# Mutating a minibinder against a Psychrosphaera Hpt domain

The target is an Hpt domain-containing protein from Psychrosphaera.

Target sequence: MAESNFINTDEIDKIFGRIDRDEKIQTIVDLAKDFVKKRSELLRLKNEMDLDNFKLISHSLKSNCRYIGATALSQCSLTLEKTESFNEDGFDNHWQLFLSTYNNTMNDIKLSLQEL

Starting binder sequence: MSFEEKFKKLFKKFEELLKEKGIDVKEKIKIDELYLRIAFRIIVRKNIGKISEEIFDKYFDEFLEKYR

Co-folded model of the target and the binder:
């Protein structure tokens, strides 16, 4: 069993109760689709300078990370949620860390699906 | 029993489950629709069985529309 640094799929069982293997796989797929959609939305909202909706999507992603134990991605999303201006000092660093953490999280999700 | 009849009974069961957890469905849709989707998938599997994504999406959307 490969060890994961960015997710913990046992959190699914803790939050939703006992589920069979097929349902756990589909739940992980649903979460992955949500993460893909929200990363795409965050980029669009950043480019449109739509801070209010950027913060709403960041908040939602932060919360959804809990279902799969994606603690690092949740922390990065919280940092994005606290953004008060896209031109503030540090935003570019926060955005780059978010993208890196997102990629690592998605890679661990892919590995977990291969092992189920 | 038809899918329509099975899902009509399932909606009541799902609503009771959410009420027991203290979940306001209308509010939950706004902040955490993903939770509802995952929970709905689990109760569908337990009570109806494995279904296609097309059928799942149809009835999940139908459930959500009751509260939009």

Every structure described here, and every gain, loss or tie in binding, is a computational estimate rather than a measurement.

1. The first step applies F3E/I31T/A39L/R45K to the starting binder. F3, in helix 1, has no stable contact with the target. In helix 2, I31 grazes target S60, A39 grazes target F16, and R45 forms salt bridges with target D20, D22 and E23. Is any binding penalty predicted from these mutations?

Result: None; the prediction is a bonus, and this variant becomes the template, the best design so far and the base for the next step. E3 and T31 make no lasting contact, while L39 rests against target F16. K45 lies against target D20 and E23 and pairs with D20, and binder K50 loses its salt bridge to target D22. Better cover for the hydrophobic F16 ring may help, but no single mutation can take the credit.

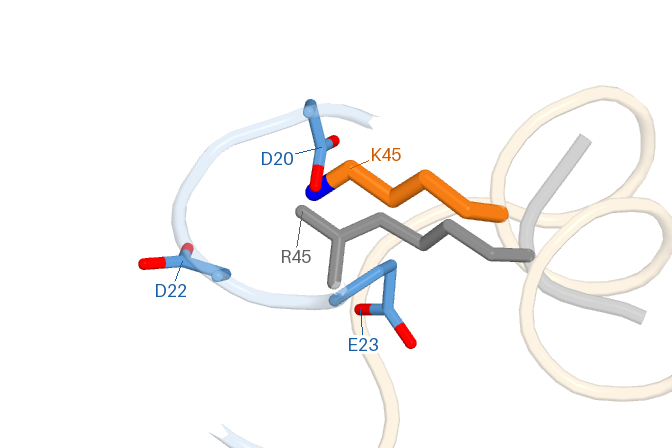
R45K beside target D20, D22 and E23, with the old side chain in gray, the new one in orange and target residues in blue. Here and below, any dashes link polar atoms that lie close in one sampled model; some don't hold up in repeat predictions, and the text doesn't count them.

2. Binder R41, in helix 2, lies against target Q26 and forms a salt bridge with target D30. Judge the R41N variant: does predicted binding drop?

Result: Yes, it drops steeply, and the template stays. N41 only brushes those target residues, and binder K45 loses its bridge to target D20. New contacts, from binder I38 to target L31 and binder E53 to target K33, do not compensate. Asparagine is short and neutral, so it probably lacks both the reach and the charge that suit D30.

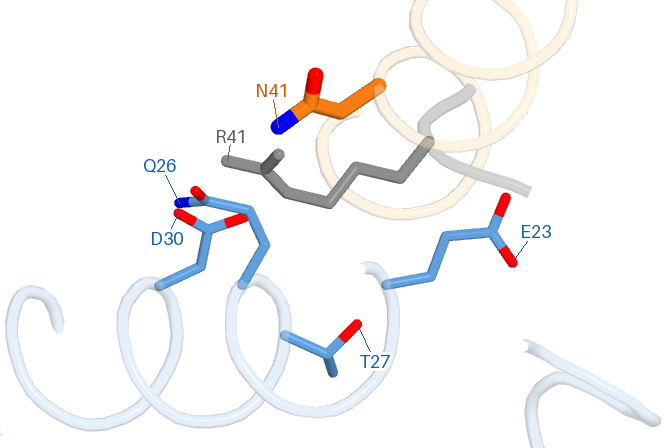
R41N with target E23, Q26, T27 and D30.

3. In binder helix 2, L34 touches target D30, L31, D34 and N64, I38 touches target F16 and T27, and L39 touches target F16. Binder E53, in helix 3, rests on target Q26. Does L34F/I38V/L39I/E53R make a better or a worse binder in the model?

Result: A worse one, so it is set aside. F34 contacts target F16, T27, D30, L31 and Y67, leaving D34 and N64. The smaller V38 keeps only F16, which I39 also touches. R53 hydrogen-bonds to target Q26 and pairs with target D30, but sits near the positive target K33, and binder R37 loses its own bridge to D30. Altered packing or charge repulsion could be responsible; this step cannot separate them.

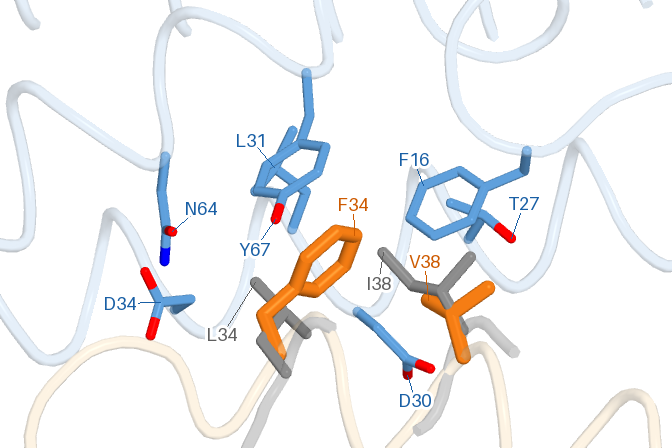
L34F/I38V with target F16, T27, D30, L31, D34, N64 and Y67.

4. Along binder helix 2, L34 sits among target D30, L31, D34 and N64, Y35 lies against target F16 and Y67, R37 pairs with target D30, and I42 touches target F16 and I19. Briefly: what is L34H/Y35M/R37H/I42L expected to do to binding?

Result: Impair it severely, and the template is kept. The variant cannot be placed on the target with confidence, so there are no new contacts to interpret. Reshaping several packing side chains while removing a positive charge may disturb too much of the binding face at once, though the blame cannot be assigned.

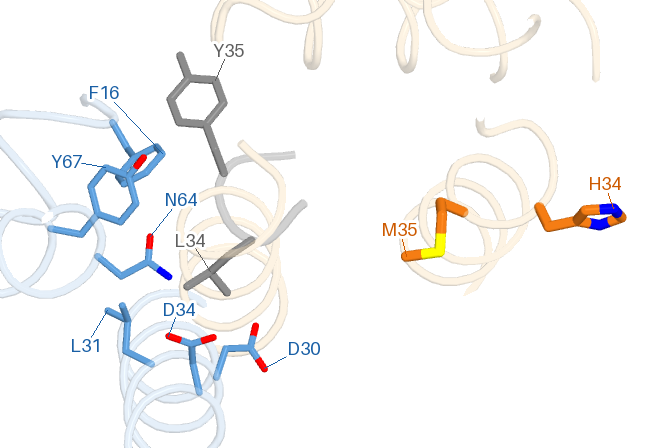
L34H/Y35M, with the variant laid onto the template's pose, near target F16, D30, L31, D34, N64 and Y67.

5. Binder D32, in helix 2, hydrogen-bonds to target Y67 and rests against it. Binder R37 pairs with target D30, binder I38 touches target F16 and T27, and binder E53 touches target Q26. Could D32E/R37E/I38T/E53M cost the binder some of its predicted grip?

Result: Yes, the grip loosens greatly, and the mutations are dropped. E32 keeps the hydrogen bond and touches target S63, T38 retains only F16, and E37 and M53 have no stable partners. Binder T31 gains a backbone hydrogen bond to target S60, but binder L34 and R41 lose their packing on target N64 and Q26, respectively. Reversing a charge near D30 and putting a polar group beside F16 are both plausible costs.

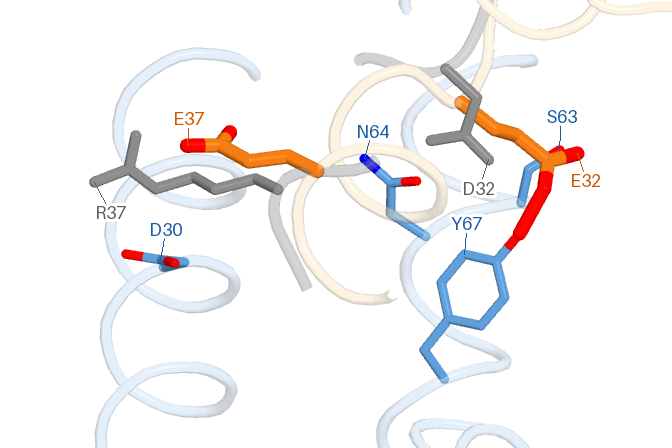
D32E/R37E with target D30, S63, N64 and Y67.

6. Binder L39, in helix 2, rests against target F16. Does the model show any binding penalty from L39F?

Result: Yes, a heavy penalty, so leucine stays. F39 makes only glancing contact with F16, although binder I38 picks up target L31. Two aromatic rings can pack well together, but only at a suitable distance and angle, and the bulkier, stiffer side chain apparently fails to find that fit here.

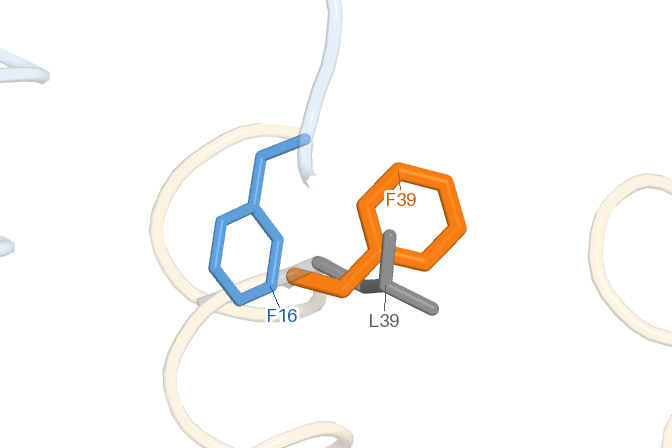
L39F with target F16.

7. Binder Y35, in helix 2, contacts the rings of target F16 and Y67. Judge Y35R: is binding expected to fall?

Result: Yes, it falls sharply, and the template is unchanged. R35 still touches Y67 but loses F16, and binder D32 stops packing against Y67. A flexible, charged side chain is probably a poor substitute for a flat ring that fits against both aromatic residues.

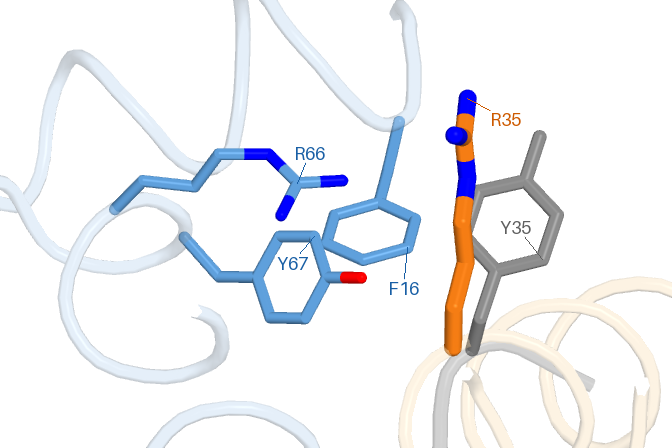
Y35R with target F16, R66 and Y67.

8. This step returns to binder L39 and its contact with target F16. Would L39I alone give a better or a worse predicted binder?

Result: A much worse binder, so it is not kept. I39 still touches F16, while binder R37 loses its salt bridge to target D30. These contacts do not readily explain so large a loss. Isoleucine branches nearer the backbone than leucine, so shape may matter more here than hydrophobicity alone. The loss was smaller when L39I had company in step 3, a reminder that effects need not add up.

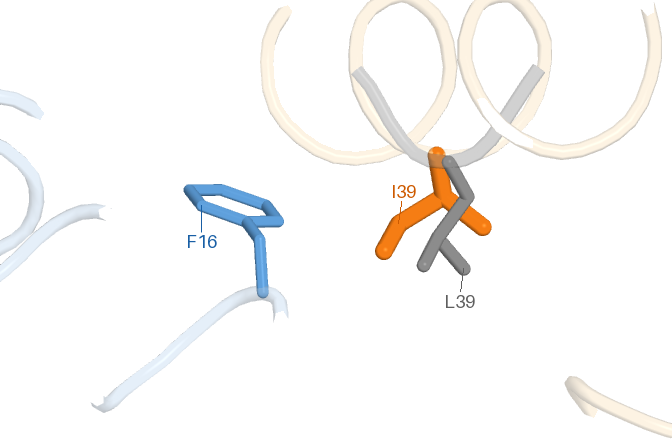
L39I with target F16.

9. Binder K46, in helix 2, makes no stable contact with the target. In brief, what does K46R do to computed binding?

Result: It improves it, and the variant becomes the template. R46 hydrogen-bonds to the backbone of target R18, in a loop, and forms a salt bridge with target E23. The charge is unchanged, so arginine's longer reach and broad, hydrogen-bonding tip are the likely advantage. Other contacts shift too: binder D32 gains a bridge to target R66, binder I38 reaches target L31, and binder I42 trades target I19 for E23. Binder L34 and R37 both lose hold of target D30, which suggests the R37 bridge is dispensable.

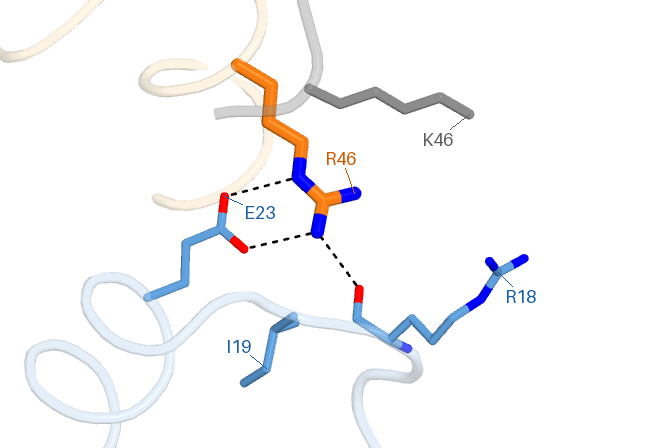
K46R with target R18, I19 and E23.

10. In the new template, binder Y35 lies against target I15, F16 and Y67. Could Y35W weaken the modelled grip?

Result: Yes, the grip loosens markedly, and tyrosine stays. W35 loses I15 and F16 and only skims Y67. Being aromatic is evidently not enough: the larger double ring probably cannot settle where tyrosine does.

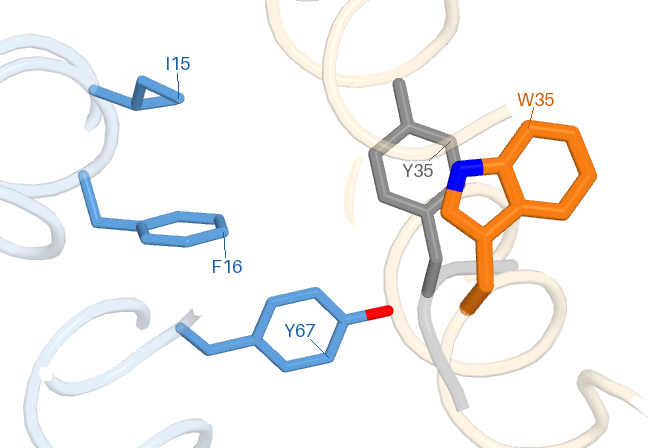
Y35W with target I15, F16 and Y67.

11. Binder K50, in a loop, just brushes target D22. Is there a predicted binding penalty from K50I?

Result: None, and no real bonus either, so the template keeps lysine. I50 has no lasting target contact. The lysine's marginal contact seems to contribute little, and the position tolerates this uncharged replacement.

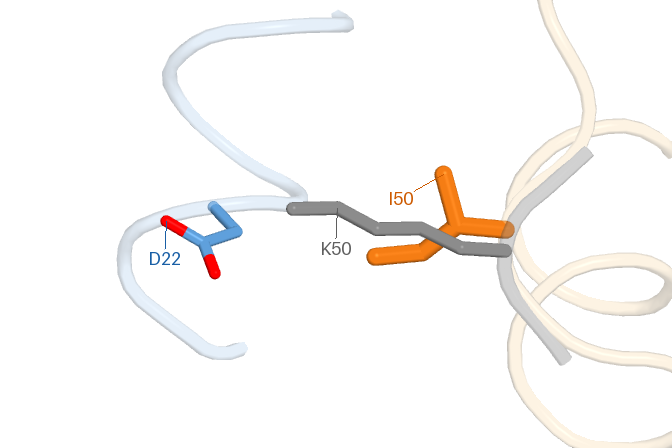
K50I with target D22.

12. Binder L34, in helix 2, now touches target D34 and N64. Judge the L34I variant: does computed binding drop?

Result: No, it climbs, and this variant is the new template. I34 keeps those contacts and adds target D30 and Y67. Size and hydrophobicity are essentially unchanged, so isoleucine's branching probably fits this surface better. The same swap was costly at position 39, showing how much its value depends on the surroundings.

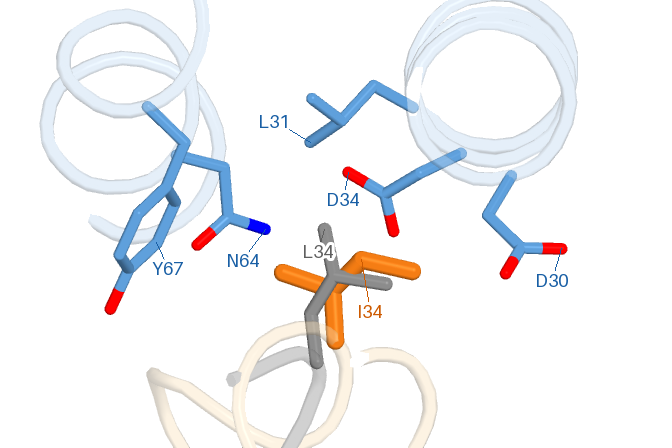
L34I with target D30, L31, D34, N64 and Y67.

13. Binder D32 pairs with target R66 and hydrogen-bonds to target Y67. Binder R41 engages target Q26 and D30, and binder R46 engages target R18 and E23. Binder E53 hydrogen-bonds to target Q26 and pairs with target K33, though it lies near the like-charged target D30. Is D32Y/R41N/R46M/E53L predicted to be a better or a worse binder?

Result: A far worse binder, with no reliable placement on the target, and the template stands. Each mutation removes a charge that was making a salt bridge, which may explain the loss. R41N was already damaging alone in step 2, but the others' shares are unknown.

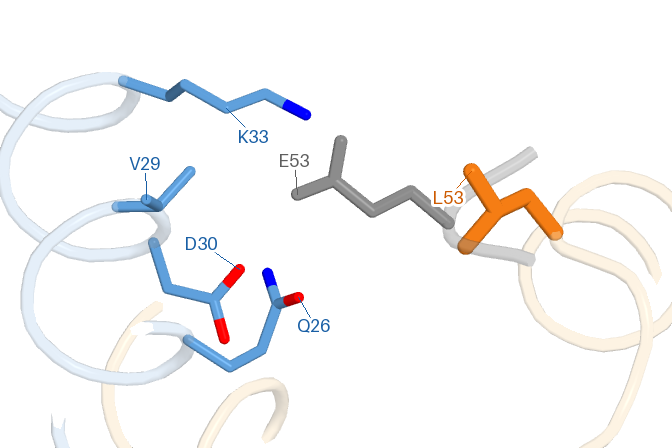
E53L, with the variant laid onto the template's pose, near target Q26, V29, D30 and K33.

14. Binder Y35 contacts target F16 and Y67 in the current template. Briefly: Y35V and predicted binding?

Result: It impairs binding badly and is discarded. V35 touches Y67 but not F16, and binder E53 loses its hydrogen bond and packing with target Q26. Valine is probably too short to span the site. Arginine, tryptophan and valine differ widely, yet each loses F16, pointing to that contact as an important part of tyrosine's role.

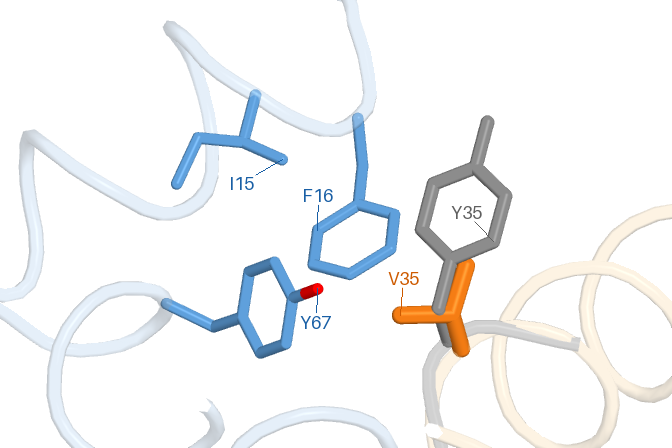
Y35V with target I15, F16 and Y67.

15. Binder K45, in helix 2, forms salt bridges with target D20 and E23 and lies against E23. Could K45R, which restores the starting residue, cost some of the predicted grip?

Result: No, the grip stays about as before, and the template retains lysine. R45 keeps these contacts and adds a bridge to target D22, without a clear benefit. Either positive side chain seems to satisfy this acidic patch. That hints that the gain in step 1 came from the other mutations, although the background has since changed.

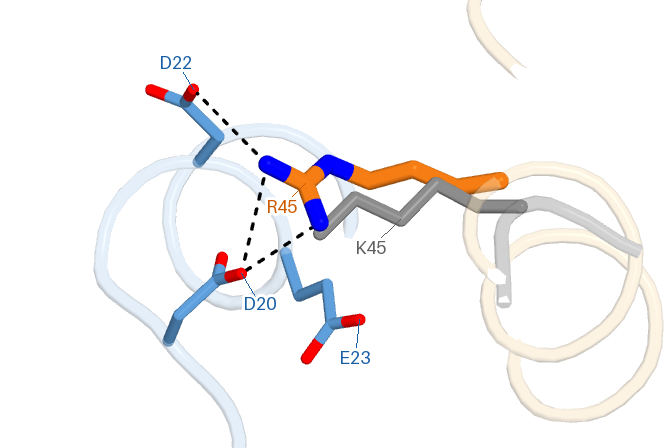
K45R with target D20, D22 and E23.

16. Binder K50, in its loop, still makes only light contact with target D22. Any computed binding penalty from K50E?

Result: Yes, a large penalty, and the template is retained. E50 sits close to the negative target D20. Binder K45 loses its bridge to target E23, and binder E53 loses its contacts with target Q26. Since isoleucine was tolerated here, repulsion from the added negative charge is a likelier cause than loss of the positive one.

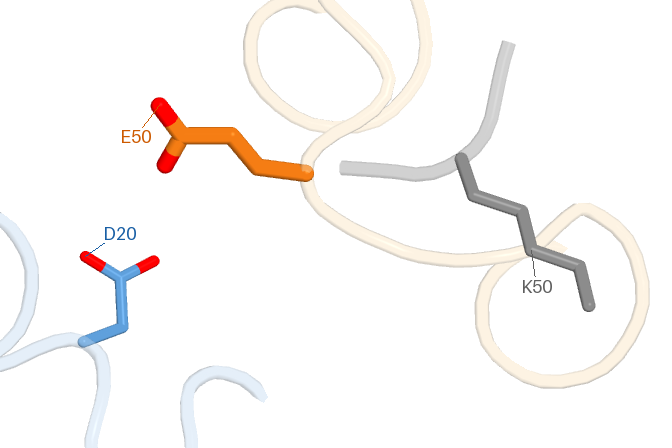
K50E, with the old binder laid onto the new pose, near target D20.

The best design overall is the template from step 12, carrying F3E/I31T/L34I/A39L/R45K/K46R. It is predicted to bind far better than the starting binder, with a confidently modelled interface.

Final binder sequence: MSEEEKFKKLFKKFEELLKEKGIDVKEKIKTDEIYLRILFRIIVKRNIGKISEEIFDKYFDEFLEKYR

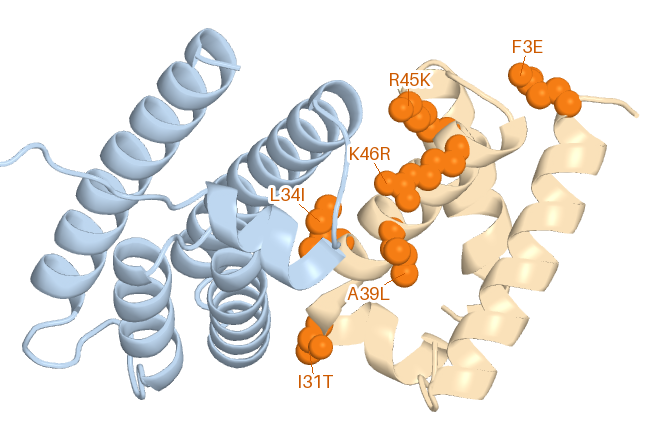
The whole final complex, with the target in pale blue, the binder in pale orange and side chains that differ from the start as orange spheres.

The predictions favor a binder whose helix 2 lays closely fitting side chains across target F16, L31 and Y67. That means tyrosine at binder position 35, isoleucine at 34, and the retained isoleucine at 38, which was never varied alone. Leucine is preferred to phenylalanine or isoleucine at 39, although it is not a steady contact in the final model.

Around this patch, the predictions favor complementary charges: arginine at binder position 41 for target D30, lysine or arginine at 45 for target D20 and E23, and arginine at 46 for target E23 and the R18 backbone. Binder D32 meets target R66 and Y67, and binder E53 and D57 meet target K33, though their individual contributions are untested. The changes to avoid, by these estimates, are a short neutral residue at 41, a negative charge at 50, and replacements at 35 that give up contact with target F16.